# Mutating a nanobody against a Defence against restriction A domain protein

The target was a Defence against restriction A C-terminal domain-containing protein from Porcincola intestinalis, possibly just one domain of it.

Target sequence: MNRYYSILRPVSISTFPDRIHITRFRNYDYQTEVPEIQRAAWGYFETPDKLTEQECYRYDLVEGAKRLEEDECD

Starting nanobody: QVQLQESGGGLVQPGGSLRLSCSASGSIYRIDEMGWYRQALGKQRELVANIDPNGSAKYIDSVKGRFTISRDNAKNMVYLQMNSLKPEDTAVYFCNAWIEPADGSELYTRYWGQGTQVTVSS

Here is the predicted structure of the unmutated complex.
Amino acid sequence: MNRYYSILRPVSISTFPDRIHITRFRNYDYQTEVPEIQRAAWGYFETPDKLTEQECYRYDLVEGAKRLEEDECD
Amino acid sequence: QVQLQESGGGLVQPGGSLRLSCSASGSIYRIDEMGWYRQALGKQRELVANIDPNGSAKYIDSVKGRFTISRDNAKNMVYLQMNSLKPEDTAVYFCNAWIEPADGSELYTRYWGQGTQVTVSS
Repeated sequence: MNRYYSILRPVSISTFPDRIHITRFRNYDYQTEVPEIQRAAWGYFETPDKLTEQECYRYDLVEGAKRLEEDECD
Repeated sequence: QVQLQESGGGLVQPGGSLRLSCSASGSIYRIDEMGWYRQALGKQRELVANIDPNGSAKYIDSVKGRFTISRDNAKNMVYLQMNSLKPEDTAVYFCNAWIEPADGSELYTRYWGQGTQVTVSS
């Protein structure tokens, strides 16, 4: 599972193309320092999709660390 | 436990109207985007319309001017007013919403209703 931080605005699901399969998201109440990316962000979403550098630039996203897969068996 | 429940489906003649309703209930902290999808027999589920918490709506081209999505944030309801119905609108209509449960997770995930049948036939 891949995490992408939104650095200029809160996550708005309808602004992303259908090919990005967002599984969950969080928006902060205000711009928040995120140690993982060493920047402030407004929120993040998670997806099994790997976004390109061009997509991250186009949507003002910074890639975070990979998360555990959503396919837990237990 | 969060649940979505649709109502308002039925059988209607071409050119007729229906109003779908969807209620979100259970342990809910916040609801973000809500929407309607549909699935005709033998086809993939497709978006029909969605609406954000501020009331900004989007529609697929085939329903623009005929369908209107709206929401009531105080009641956790979303509606789809369907006018000038055509046989190709026949489908099961699914309510959908991004919901943060009142469980402390602070995470939105997507929830679905069970669907309501809309049949447009003479």

The site on the target centered on a helical turn carrying Ile13 and Ser14 and a strand from Thr23 to Arg26. In the starting nanobody, numbered sequentially, CDR3 lay along that strand, while CDR1 and CDR2 reached the helix.

The structures and binding effects described here, however plausible, were computed and not measured. Each design was compared with the best so far, the template, and its mutations were kept only if it ranked higher.

## E33P

E33P in CDR1 ranked far lower than the start. Glu33 had rested against target Ile13, whereas proline made no lasting contact and may also have strained the backbone.

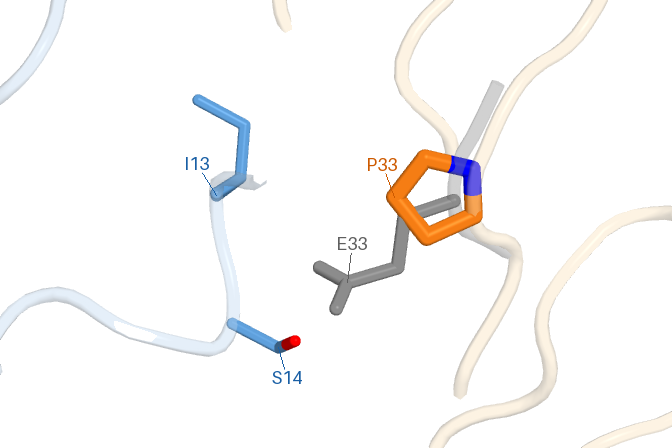
E33P near Ile13 and Ser14, with the old side chain gray, the new one orange and target residues blue. The close-ups each come from a single predicted structure, whose polar contacts are dashed; the discussion ignores those that don't recur across predictions.

## E33L

E33L was predicted to bind better and became the template. Leucine kept the contact with target Ile13 and added Ser14. A nonpolar side chain probably suited the isoleucine better than a carboxylate, which is costly to bury.

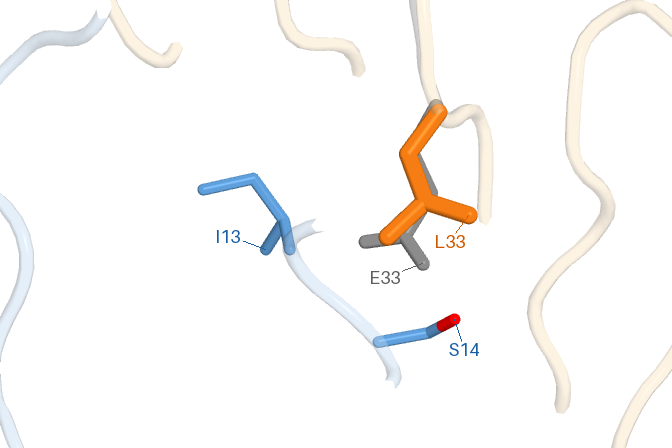
E33L beside target Ile13 and Ser14.

## L33Q, E106W and L107Q

With L33Q, E106W and L107Q, computed binding went down sharply. Gln33 lost target Ser14. In CDR3, Trp106 still touched target Arg26 but gave up the salt bridge, and Gln107 exchanged packing against target Tyr44 for a hydrogen bond. Any of the three could have been responsible.

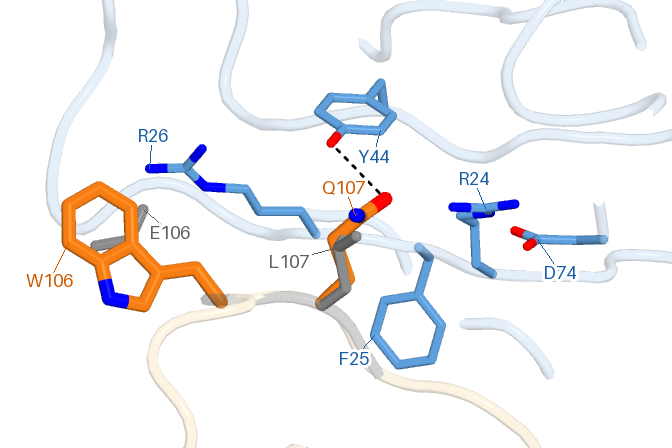
L107Q and E106W with target Arg24, Phe25, Arg26 and Tyr44.

## N50L and Y108W

N50L in CDR2 with Y108W in CDR3 was computed to be strongly unfavorable. Asn50 had only grazed target Ser14, while Tyr108 had lain against target Phe25 and paired with its backbone. The new complex could not be modelled reliably, leaving the cause open.

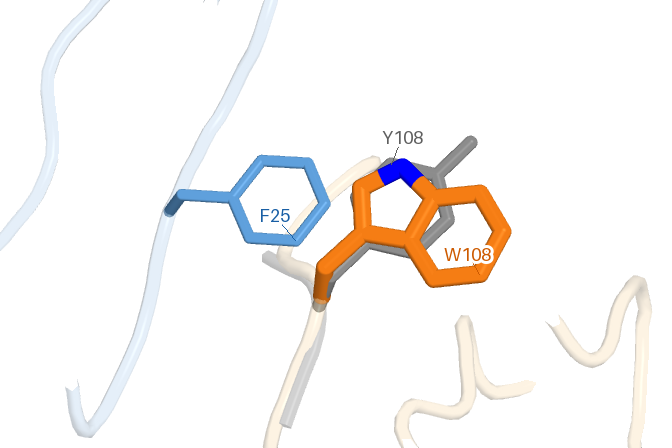
Y108W beside target Phe25.

## W98Q

W98Q ranked far lower, again without a dependable binding geometry. Trp98 in CDR3 had covered target Ile13, Ile22, Thr23 and Phe25, bridging helix and strand. Glutamine was probably too small and polar for this largely hydrophobic patch.

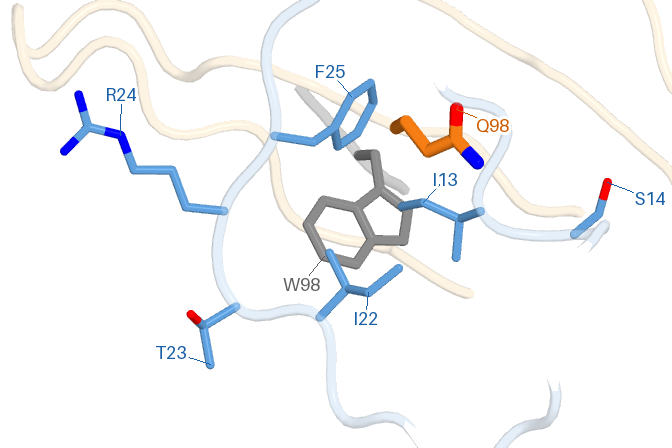
W98Q with target Ile13, Ile22, Thr23 and Phe25.

## W98Y and A102I

Computed binding went up with W98Y and A102I, and both entered the template. Tyr98 covered target Ile13, Ile22 and Phe25 and hydrogen-bonded to the Ile22 backbone. CDR3 residue 102 had no persistent contact before or after, making tyrosine the likelier contributor, though it was not isolated.

Elsewhere, binder Arg110 settled against target Thr23 and paired with its backbone, while binder Glu106 left target Arg26 and ended up near the like-charged Asp29.

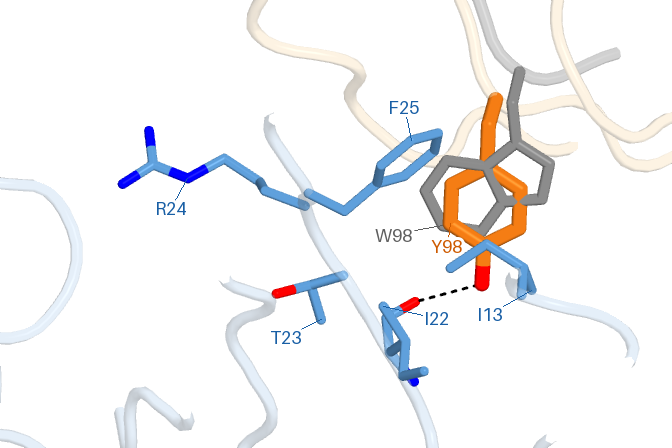
W98Y with target Ile13, Ile22 and Phe25.

## Y108I and R110I

The design with Y108I and R110I was predicted to bind worse. Both positions kept their backbone pairing and packing, at target Phe25 and Thr23 respectively. Binder Leu107 lost target Arg24, but Glu106 regained its salt bridge, so the contacts offered no clear explanation.

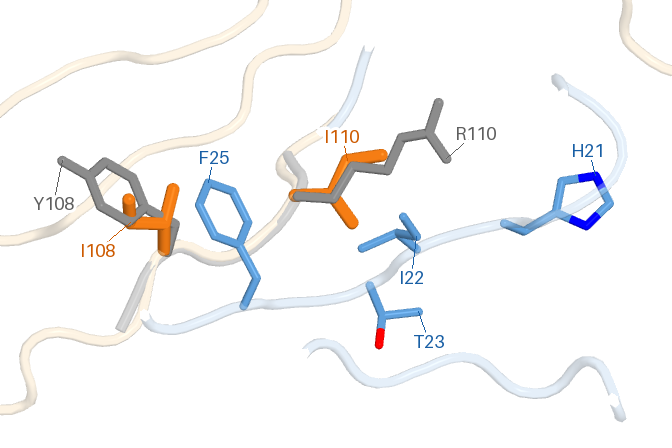
Y108I and R110I with target Thr23 and Phe25.

## R30S, S105D and E106G

R30S, S105D and E106G together ranked higher and were carried forward. CDR1 residue 30 had no stable contact as either arginine or serine. In CDR3, Ser105 had only brushed target Arg26, whereas Asp105 hydrogen-bonded to it through its own backbone. Gly106 removed the negative charge near target Asp29. Relieved repulsion was a plausible benefit, but the three effects could not be separated.

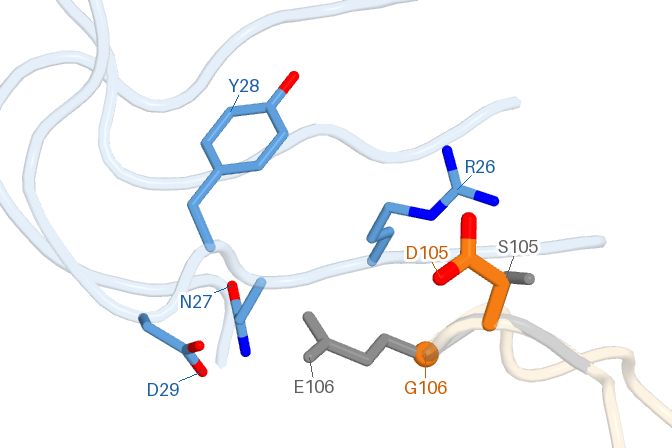
E106G and S105D along target Arg26 to Asp29.

## Y98L and Y108E

Y98L with Y108E sent computed binding far down, and the nanobody could not be placed with confidence. Both tyrosines had contacted target Phe25, so losing the two rings while adding a charge probably undermined the hydrophobic center.

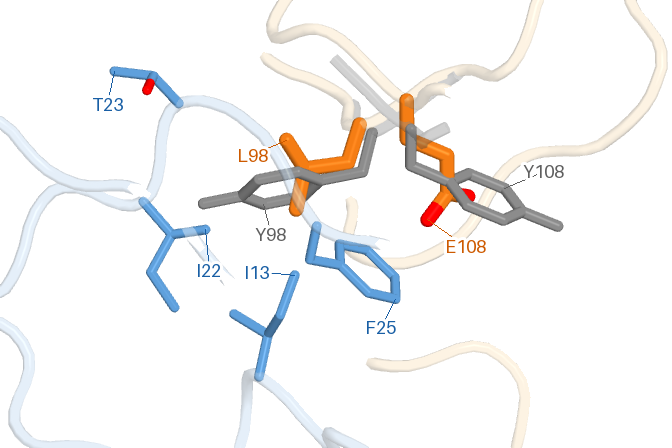
Y98L and Y108E with target Ile13, Ile22 and Phe25.

## G104S and R110H

G104S with R110H was computed to be unfavorable. CDR3 residue 104 still only skimmed target Arg26. His110 kept the contacts with target Thr23 and added a hydrogen bond to the Ile22 backbone. Perhaps offsetting this, framework Tyr37 lost its hydrogen bond to target Asp18, and CDR2 Lys58 its packing against target Ser14.

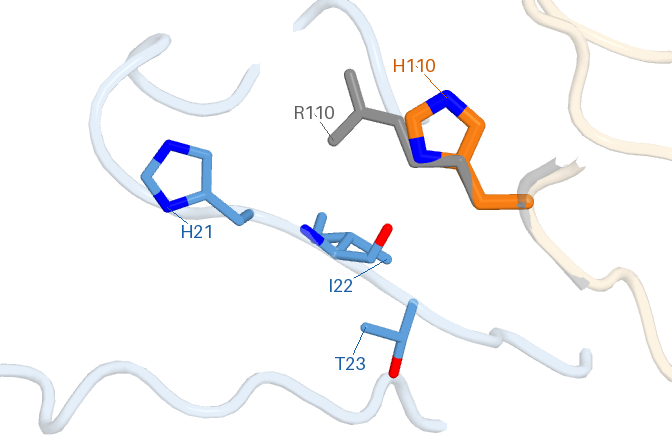
R110H with target His21, Ile22 and Thr23.

## Y98F

Y98F ranked about level with the template, so tyrosine stayed. Phenylalanine covered the same target patch plus Thr23, without the hydrogen bond to Ile22. Binder Arg110 now bonded to that backbone, and binder Leu47 met target Asp18 as the Tyr37 bond disappeared. The ring apparently mattered more than the hydroxyl, although these shifts may have compensated.

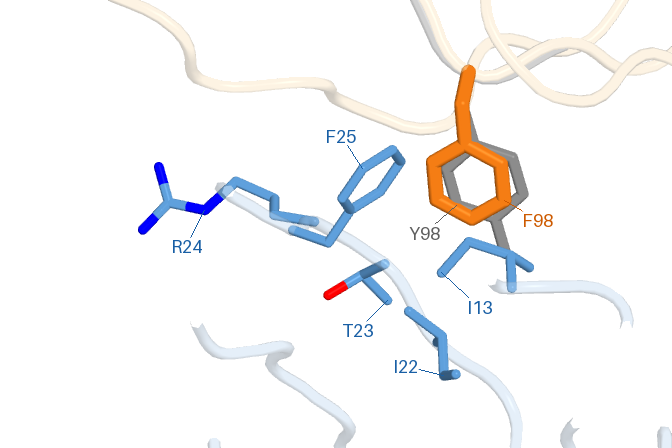
Y98F with target Ile13, Ile22, Thr23 and Phe25.

## L107F and R110G

Combining L107F and R110G gave a design predicted to bind much worse. Phe107 kept target Arg24 and Arg26 and added Tyr44, but Gly110 retained only the backbone bond to target Thr23. Among other losses, binder Thr109 came away from target Arg24. Glycine may have loosened this stretch, though a cost from phenylalanine was not excluded.

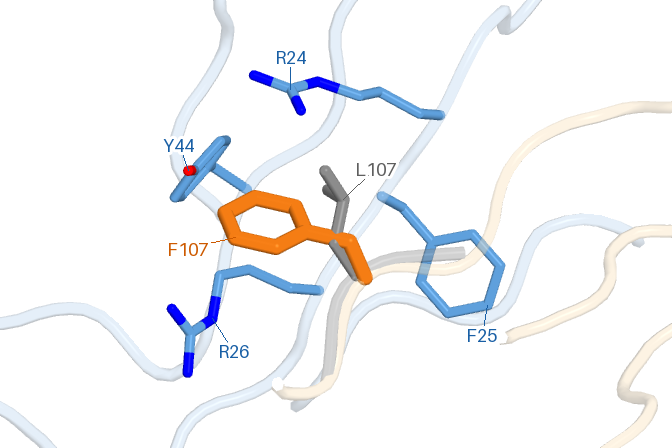
L107F with target Arg24, Arg26 and Tyr44.

## Y98H and D105S

Y98H with D105S ranked far lower. His98 still hydrogen-bonded to target Ile22 but no longer packed against it, while Ser105 preserved the backbone bond to target Arg26. The smaller, more polar ring was one suspect, and the loss of a negative charge near that arginine another.

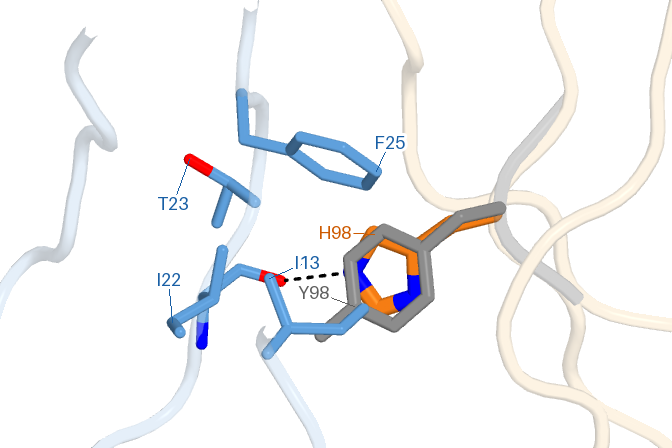
Y98H with target Ile13, Ile22 and Phe25.

## Y98V and T109M

Computed binding went down steeply with Y98V and T109M. Valine reached target Ile13 and Phe25 but not Ile22. Thr109 had leaned on target Arg24, whereas methionine made only glancing contact there and at Thr23. New contacts elsewhere apparently could not make up for the thinner CDR3 packing.

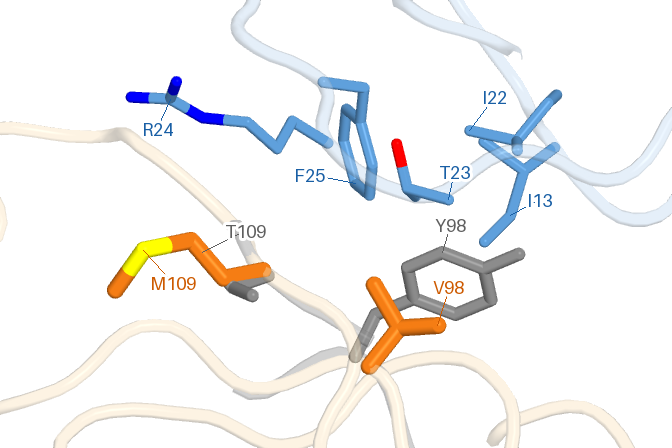
Y98V and T109M with target Ile13 and Ile22 to Phe25.

## L107P

L107P was computed to be unfavorable. Leucine had spanned target Arg24 and Arg26, presumably along their aliphatic stems, and proline reached only Arg24. Its shorter reach or rigid backbone could have explained the decline.

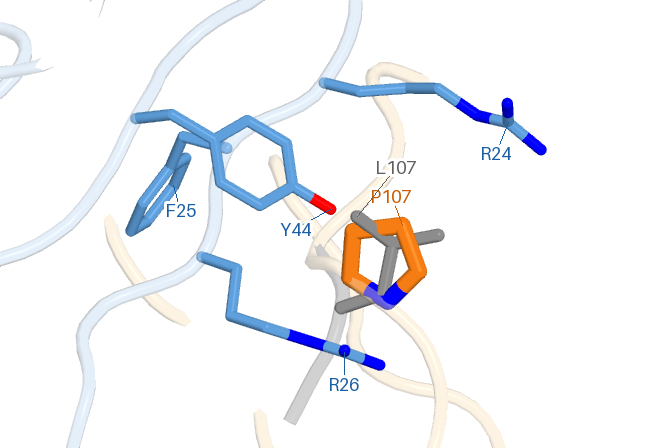
L107P with target Arg24, Arg26 and Tyr44.

## R110H

R110H alone ranked lower, so histidine carried a cost even without G104S. It again held target Thr23 and bonded to the Ile22 backbone. Binder Tyr37 lost its bond to target Asp18, and binder Lys58 lost both its packing and hydrogen bond at target Ser14, suggesting a local gain at the expense of the overall fit.

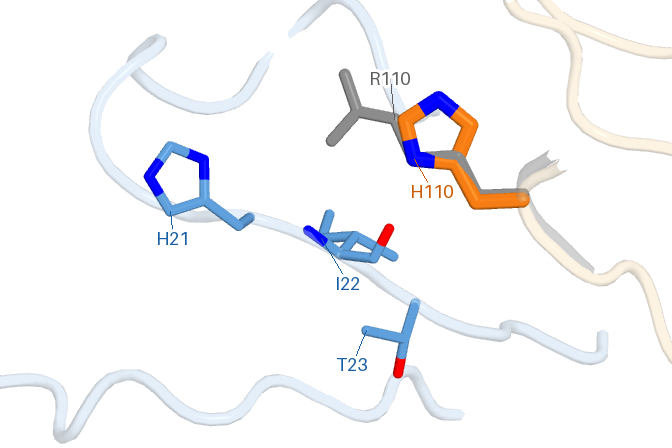
R110H beside target His21, Ile22 and Thr23.

## L33E, G106Y and Y108H

The design carrying L33E, G106Y and Y108H was predicted to bind far worse. Glu33 lost target Ser14, Tyr106 gained packing and a hydrogen bond at target Asp29, and His108 kept the contacts with target Phe25. Reversing the favorable E33L probably contributed, though its share was unknown.

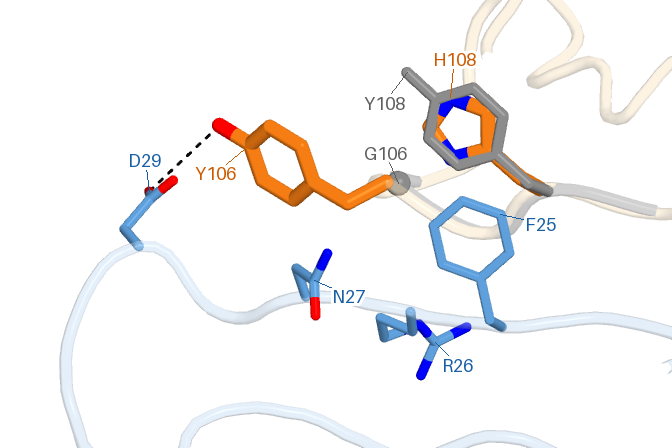
Y108H and G106Y with target Phe25, Arg26 and Asp29.

## R110F

R110F drove computed binding far down. Phenylalanine preserved both backbone pairing and packing at target Thr23, so local contacts did not explain the drop. The binder lost its Tyr37 hydrogen bond and Lys58 packing, but milder declines had shared those losses. Arginine's charge or flexibility may have mattered.

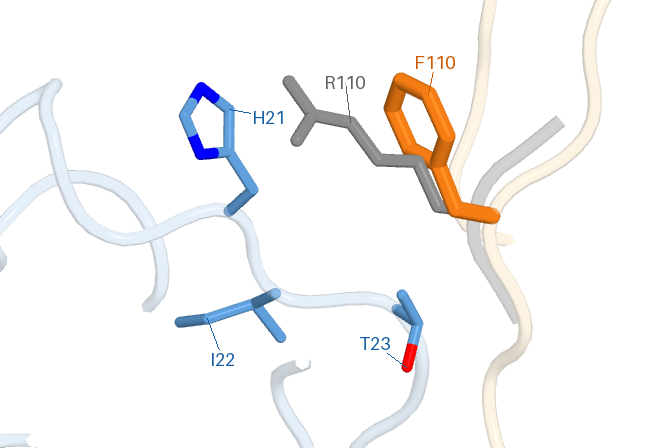
R110F beside target His21, Ile22 and Thr23.

## E33L, W98Y, A102I, R30S, S105D and E106G together

The best design carried these six mutations. It ranked far higher than the start and had a confidently predicted interface.

Final nanobody: QVQLQESGGGLVQPGGSLRLSCSASGSIYSIDLMGWYRQALGKQRELVANIDPNGSAKYIDSVKGRFTISRDNAKNMVYLQMNSLKPEDTAVYFCNAYIEPIDGDGLYTRYWGQGTQVTVSS

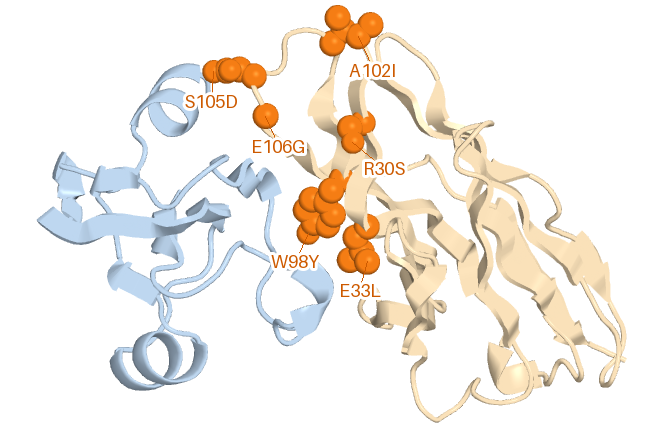
The final complex, with the target pale blue, the binder pale orange and mutated side chains as orange spheres.

## What this target wanted from a binder

The predictions favored an aromatic anchor at binder position 98, over target Ile13, Ile22 and Phe25. Tyrosine and phenylalanine served about equally, while every design with a smaller residue there ranked far lower, although only glutamine was tested alone. At position 33, against the target helix, leucine was preferred to glutamate or proline.

Along the target strand, the predictions favored keeping binder Leu107, Tyr108, Thr109 and Arg110, with backbone pairing at 108 and 110. That pairing alone was not enough, since histidine and phenylalanine at 110 preserved it and still ranked lower. Binder Asp105 and Gly106 were favored as part of a group, tentatively arguing against an acid near target Asp29. The mutations to avoid were proline at 33 or 107, a small or polar replacement for the ring at 98, and the tested substitutions of Arg110, even those that added a hydrogen bond.